The target is the eukaryotic TATA-box-binding protein.

Target sequence: MPASEIAELVPQLHNVVCTVNLGCKLDLKSIALLARNAEYNPKRFAAVIMRIREPRTTALLFSSGKMVCTGGKSEEQSRLAARKYARIIQKLGFPAKFLDFKIQNMVGSCDVKFPIRLEPLVLSHQQFASYEPELFPGLVYRMIKPRIVLLIFVSGKVVLTGAKVRNTFAFSVFQDKKELLHSY

Starting minibinder: EEDTEEEKEAKRAKNRKVLRPILEDQLKEVKELVGEEDFEAVLEVAVEQAGKLVNEIIEEYERRRRR

Computed backbone of the complex, before any changes:
Amino acid sequence: MPASEIAELVPQLHNVVCTVNLGCKLDLKSIALLARNAEYNPKRFAAVIMRIREPRTTALLFSSGKMVCTGGKSEEQSRLAARKYARIIQKLGFPAKFLDFKIQNMVGSCDVKFPIRLEPLVLSHQQFASYEPELFPGLVYRMIKPRIVLLIFVSGKVVLTGAKVRNTFAFSVFQDKKELLHSY
Amino acid sequence: EEDTEEEKEAKRAKNRKVLRPILEDQLKEVKELVGEEDFEAVLEVAVEQAGKLVNEIIEEYERRRRR
Repeated sequence: MPASEIAELVPQLHNVVCTVNLGCKLDLKSIALLARNAEYNPKRFAAVIMRIREPRTTALLFSSGKMVCTGGKSEEQSRLAARKYARIIQKLGFPAKFLDFKIQNMVGSCDVKFPIRLEPLVLSHQQFASYEPELFPGLVYRMIKPRIVLLIFVSGKVVLTGAKVRNTFAFSVFQDKKELLHSY
Repeated sequence: EEDTEEEKEAKRAKNRKVLRPILEDQLKEVKELVGEEDFEAVLEVAVEQAGKLVNEIIEEYERRRRR
């Protein structure tokens, strides 16, 4: 085996989406007026968009008190960022709590380090894969176990999405798929 | 011959249209949590962020082929 396969493929997380319930209703106009890093255009979005630099993330704040935090590159970064947003809301005078934190989606990528012939792949895996290169240059492979979606490119790059825990992307599952892709 | 910025953005928008139903399904619990109207904002941001990764992969491959 090549030395790169001995080190095992671990997808790099690109984006983590999480949710938290702040446990109180939010006055979005007040937040937009008082916060330095908030944007509110209700004709386009029903949410206040807020950003912090560390961890570099974006939060969507809804009048219901629900918050969606995006852009974290790990579960830990996402939780830290979400707590920072909750603290900002508390400092603005809302009785914000931090309830029901949950990781909702992870997007990552890896490189299998060999090119992949997508036309033979789709023909042999028609029940899982779709490949329409005039529409999209990658093959969309919908795995059933684990339930995630792979976007597979001729270059050997693979985007993985749909996991709620990092071990869903676990290298053992992905290693088996890499060996299958190597056949093509 | 390089694409104009308008042509690059059109391809990026096309790629995001492919991502949208994928992410909509994967974020269905968020839709239940925030409601369908509010979910549109969540989905747009999620599609934009995943699209940055996908578009860079596609555009990097295209740059290599032109050399």

All structures here, and all verdicts on whether binding rises, falls or holds, are computed rather than measured.

Would a variant with N15→R, in the binder's first helix, bind better or worse than the starting design? Better, by prediction, so it becomes the current lead. Arginine lies against target F136 as asparagine did, while binder K14 loses touch with target L135. The longer side chain may cover the aromatic ring better, though no new contact explains the gain.

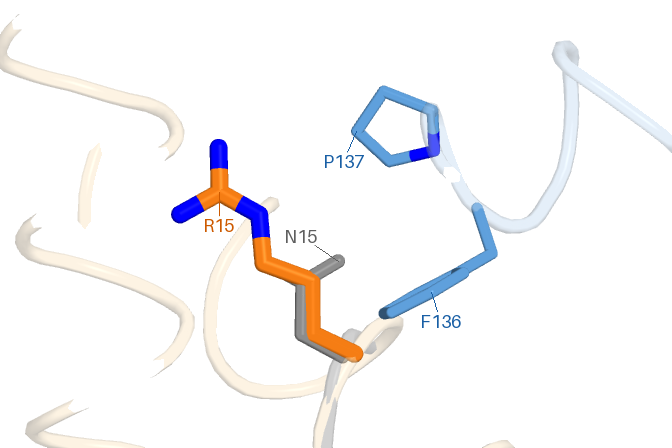
Binder edit N15→R near target F136 and P137, with the old side chain gray, the new one orange and target residues blue. These views use one predicted model apiece and draw its polar contacts as dashes; some don't hold up in repeat predictions, and the text doesn't count them.

Does I57→M, in the second helix, weaken or strengthen binding? The prediction is that it weakens it. Isoleucine rests on target F153 and K157, whereas methionine trades both for V159. A branched, less flexible side chain seems to fit this patch better.

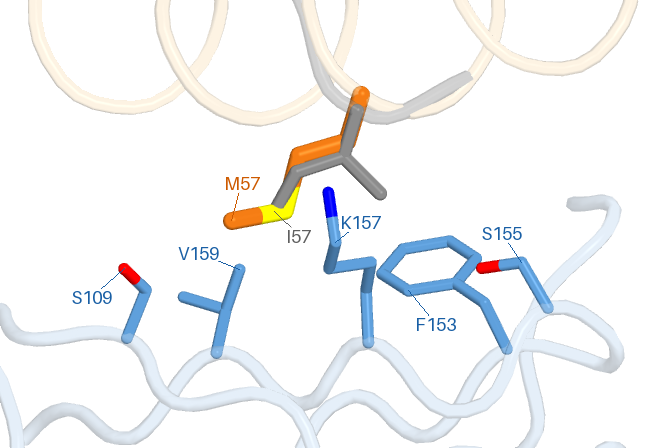
Binder edit I57→M with target F153, K157 and V159.

What does D38→Y, in the second helix, do to target engagement? Weaker engagement is expected. Tyrosine keeps aspartate's contact with target F62, reaches A46 and adds a hydrogen bond to S63. Extra contacts evidently need not help, and the ring may be too bulky here.

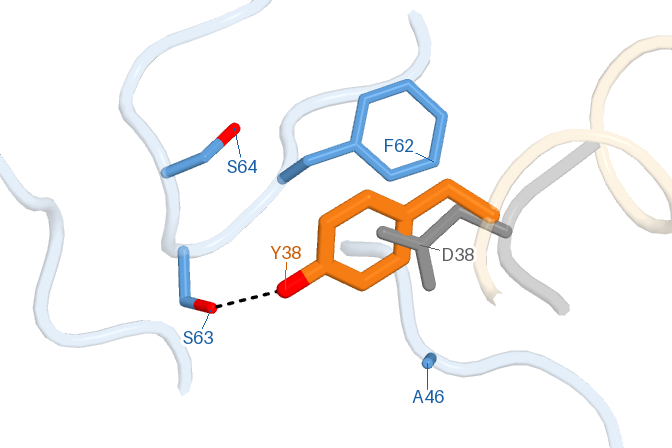
Binder edit D38→Y with target A46, F62 and S63.

Would L27→E/Y61→F, one edit in each helix, bind better or worse than the current lead? Far worse in the prediction, which finds no reliable placement for the binder. In the starting design, L27 touches target V17, and Y61 touches V154 and S155. Putting a charge near valine could be costly, as could removing tyrosine's hydroxyl, but their effects cannot be separated.

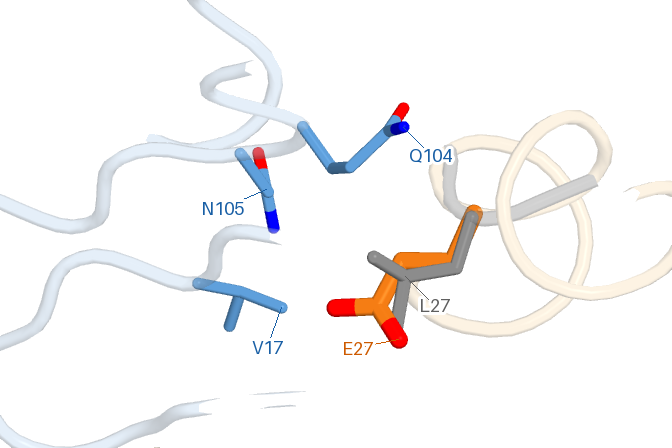
Binder edit L27→E, overlaid on the earlier design's pose, with target V17, Q104 and N105.

Does V30→A, in the first helix, strengthen or weaken the interaction? Neither: computed binding is about steady, and the current lead stays. Valine touches target T19 and Q104, while alanine keeps only Q104. Binder L27 now also reaches Q104, which may offset the smaller side chain.

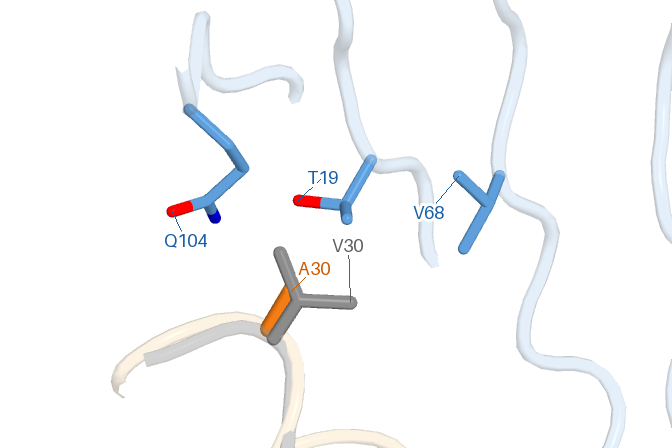
Binder edit V30→A with target T19, V68 and Q104.

What follows for engagement from I22→L/L27→F, both in the first helix? It is predicted to be much weaker, with no trustworthy bound arrangement. The original residues meet target V149 and V17, respectively. Both replacements are hydrophobic, so shape or size is the likelier problem, though either edit could be responsible.

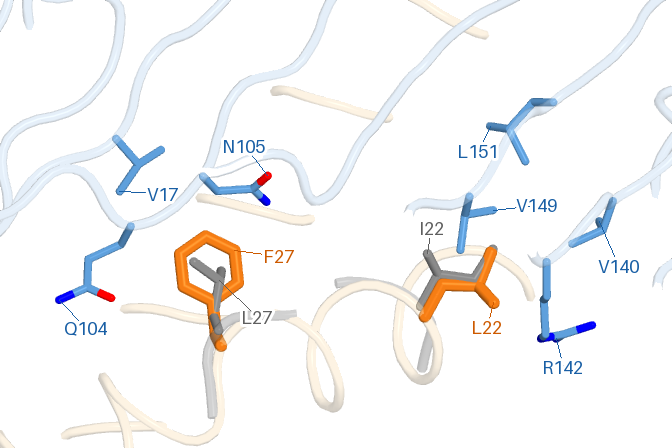
Binder edits I22→L/L27→F with target residues including V17 and V149.

Is Q26→D, in the first helix, a better or worse candidate to order? Far worse, going by predicted binding. Glutamine hydrogen-bonds to the side chain of target T161 and to the backbone of T161 and G162. Aspartate keeps the side-chain bond and touches N105, but loses the backbone bonds. It is shorter, charged and unable to donate hydrogen bonds, which plausibly makes it a poor substitute.

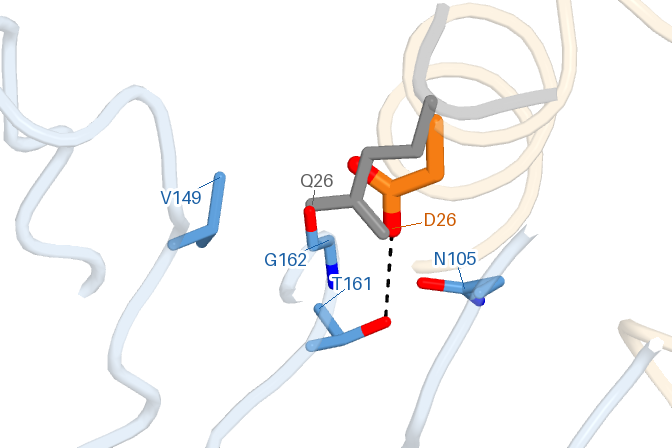
Binder edit Q26→D with target N105, T161 and G162.

Does V18→M/Q26→M, both in the first helix, weaken or strengthen binding? It weakens modelled binding greatly. M18 keeps valine's contact with target F136 and adds V140. M26 touches target R147, V149, T161 and G162, but makes none of glutamine's hydrogen bonds. That loss echoes the aspartate result and is the likely cause, although M18 may contribute.

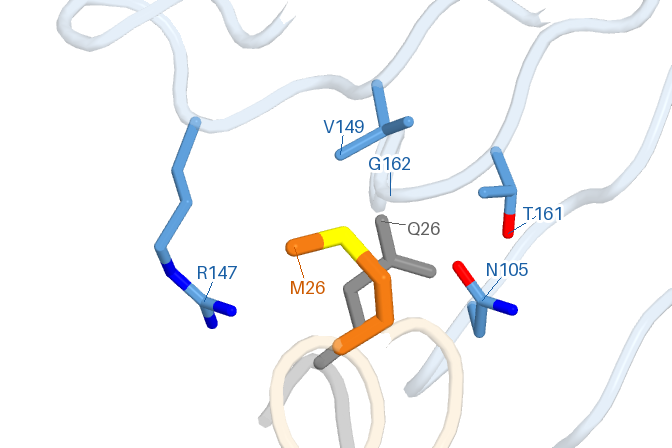
Binder edit Q26→M with target R147, V149, T161 and G162.

How does D38→N, in the second helix, affect engagement? Stronger engagement is predicted, and the edit joins R15 in the current lead. Asparagine touches target F62 just as aspartate does. Shedding a negative charge beside that nonpolar ring may help, but since neutral tyrosine fared worse, staying small seems to matter too.

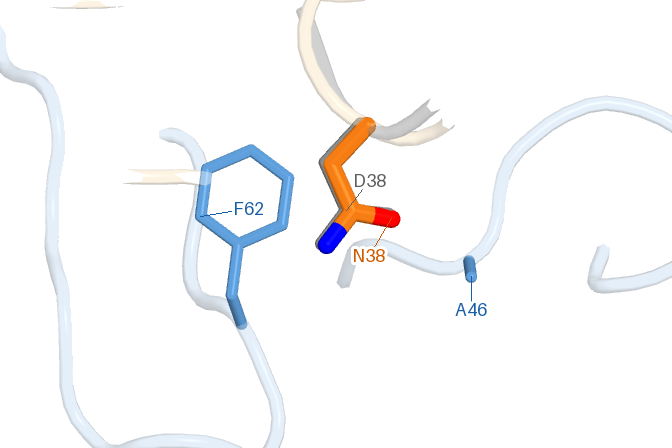
Binder edit D38→N with target A46 and F62.

Would A41→K, in the second helix, bind better or worse than the current lead? The prediction is far worse, and the binder's placement becomes uncertain. Alanine's methyl group sits against target F45. A long, charged lysine probably cannot be accommodated in that close, nonpolar contact.

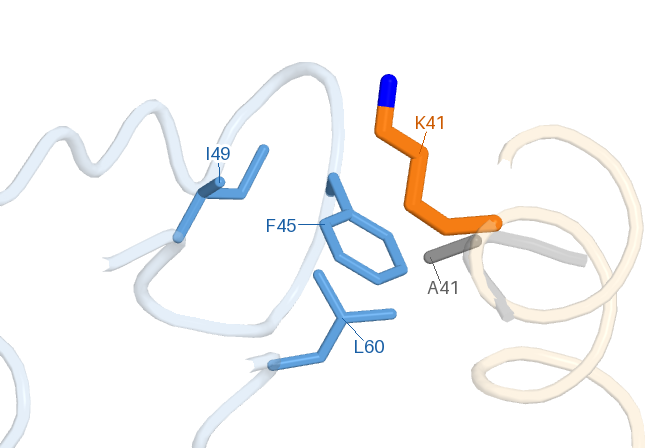
Binder edit A41→K with target F45, I49 and L60.

Does V34→A, in the first helix, strengthen or weaken binding? Computed binding weakens sharply. Valine leans on target F62, while alanine makes no lasting contact with the target. The same trimming is tolerated at binder position 30, but here it probably leaves a hydrophobic gap.

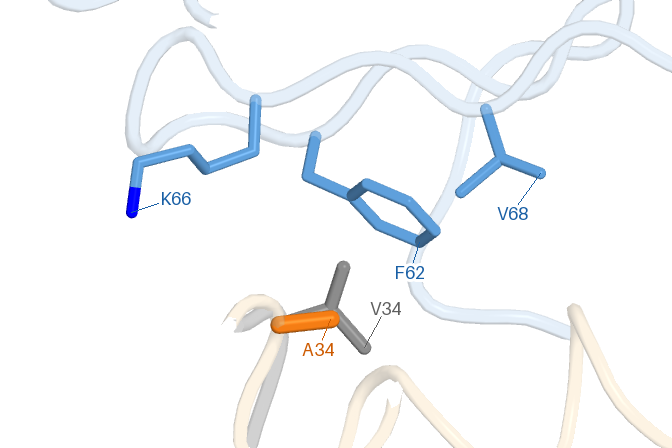
Binder edit V34→A with target F62, K66 and V68.

What is the consequence of E44→R, in the second helix? Engagement is expected to be much weaker. The binder's glutamate forms a salt bridge with the target's R44, and the edit replaces it with two neighbouring positive charges. Contact with target F45 survives, which points to the charge reversal as the cause.

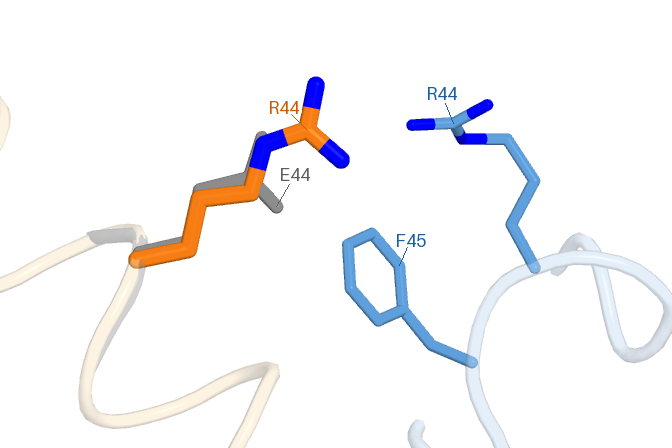
Binder edit E44→R with target R44 and F45.

Would V42→I, in the second helix, make a better or worse binder? Far worse, according to the prediction. Valine contacts target F62 and V68, whereas isoleucine contacts F62 and L60. Binder E44 also loses its hold on target R44 and F45, and binder V30 loses target T19. One extra carbon may be enough to nudge the helices out of position.

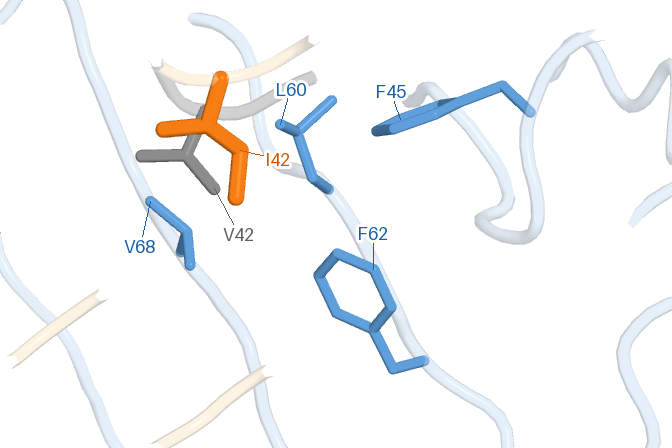
Binder edit V42→I with target L60, F62 and V68.

Does E5→P/E56→G, in the first and second helices respectively, weaken or strengthen binding? It strengthens predicted binding, and both edits enter the current lead. Neither position holds a contact with the target, before or after. Binder Q26 gains a hydrogen bond to target N105, but that bond also appears in the weaker I57→M and D38→Y variants. The contacts leave the gain unexplained, and neither edit can be credited alone.

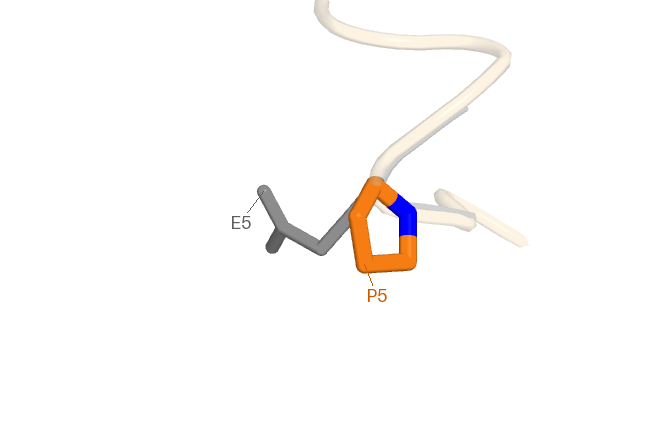
Binder edit E5→P, with no target residue close enough to be drawn.

What does E29→K, in the first helix, mean for engagement? Little change is predicted, so the current lead stays. Glutamate forms salt bridges with target K102 and K164, while lysine loses both and puts a like charge near K102. Binder Q26 also loses its bonds to target N105 and G162. The contacts do not explain this tolerance, though flexible lysines may be able to avoid one another.

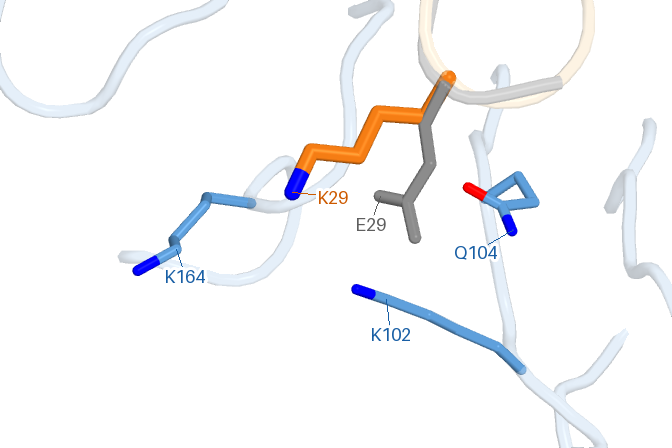
Binder edit E29→K with target K102, Q104 and K164.

The best design overall carries E5→P/N15→R/D38→N/E56→G and is predicted to bind far better than the starting design, with a confidently modelled interface.

Its sequence: EEDTPEEKEAKRAKRRKVLRPILEDQLKEVKELVGEENFEAVLEVAVEQAGKLVNGIIEEYERRRRR

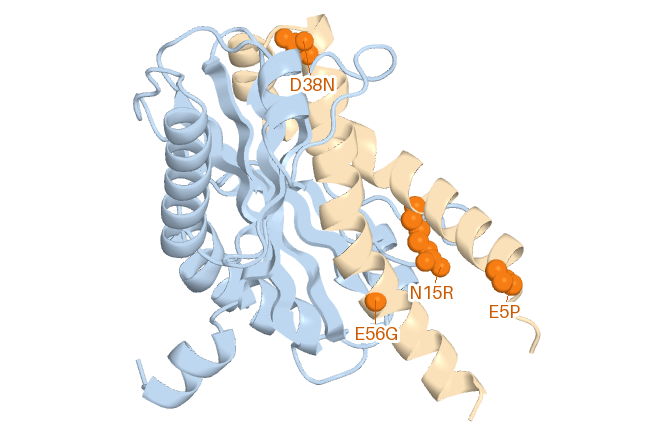
The whole final complex, with the target pale blue, the binder pale orange and the side chains that differ from the start as orange spheres.

The predictions favor a closely fitted hydrophobic surface against target F45, F62 and V68: a tiny alanine at binder position 41, valines at 34 and 42, and a small, neutral asparagine at 38. Elsewhere they favor arginine at binder 15 against target F136, and isoleucine at 57 against target F153 and K157. The polar anchors appear to be binder Q26, whose amide reaches the backbone of target T161 and G162, and binder E44, which pairs with the target's R44. Binder I22, L27 and Y61 seem prudent to keep, although they were changed only in pairs.

The predictions disfavor added bulk at binder 38, 41 or 42, trimming at 34, loss of the amide at 26 and a positive charge at 44. Binder positions 29 and 30 look more forgiving. On this target, a side chain's fit seems a better guide than how many neighbours it touches.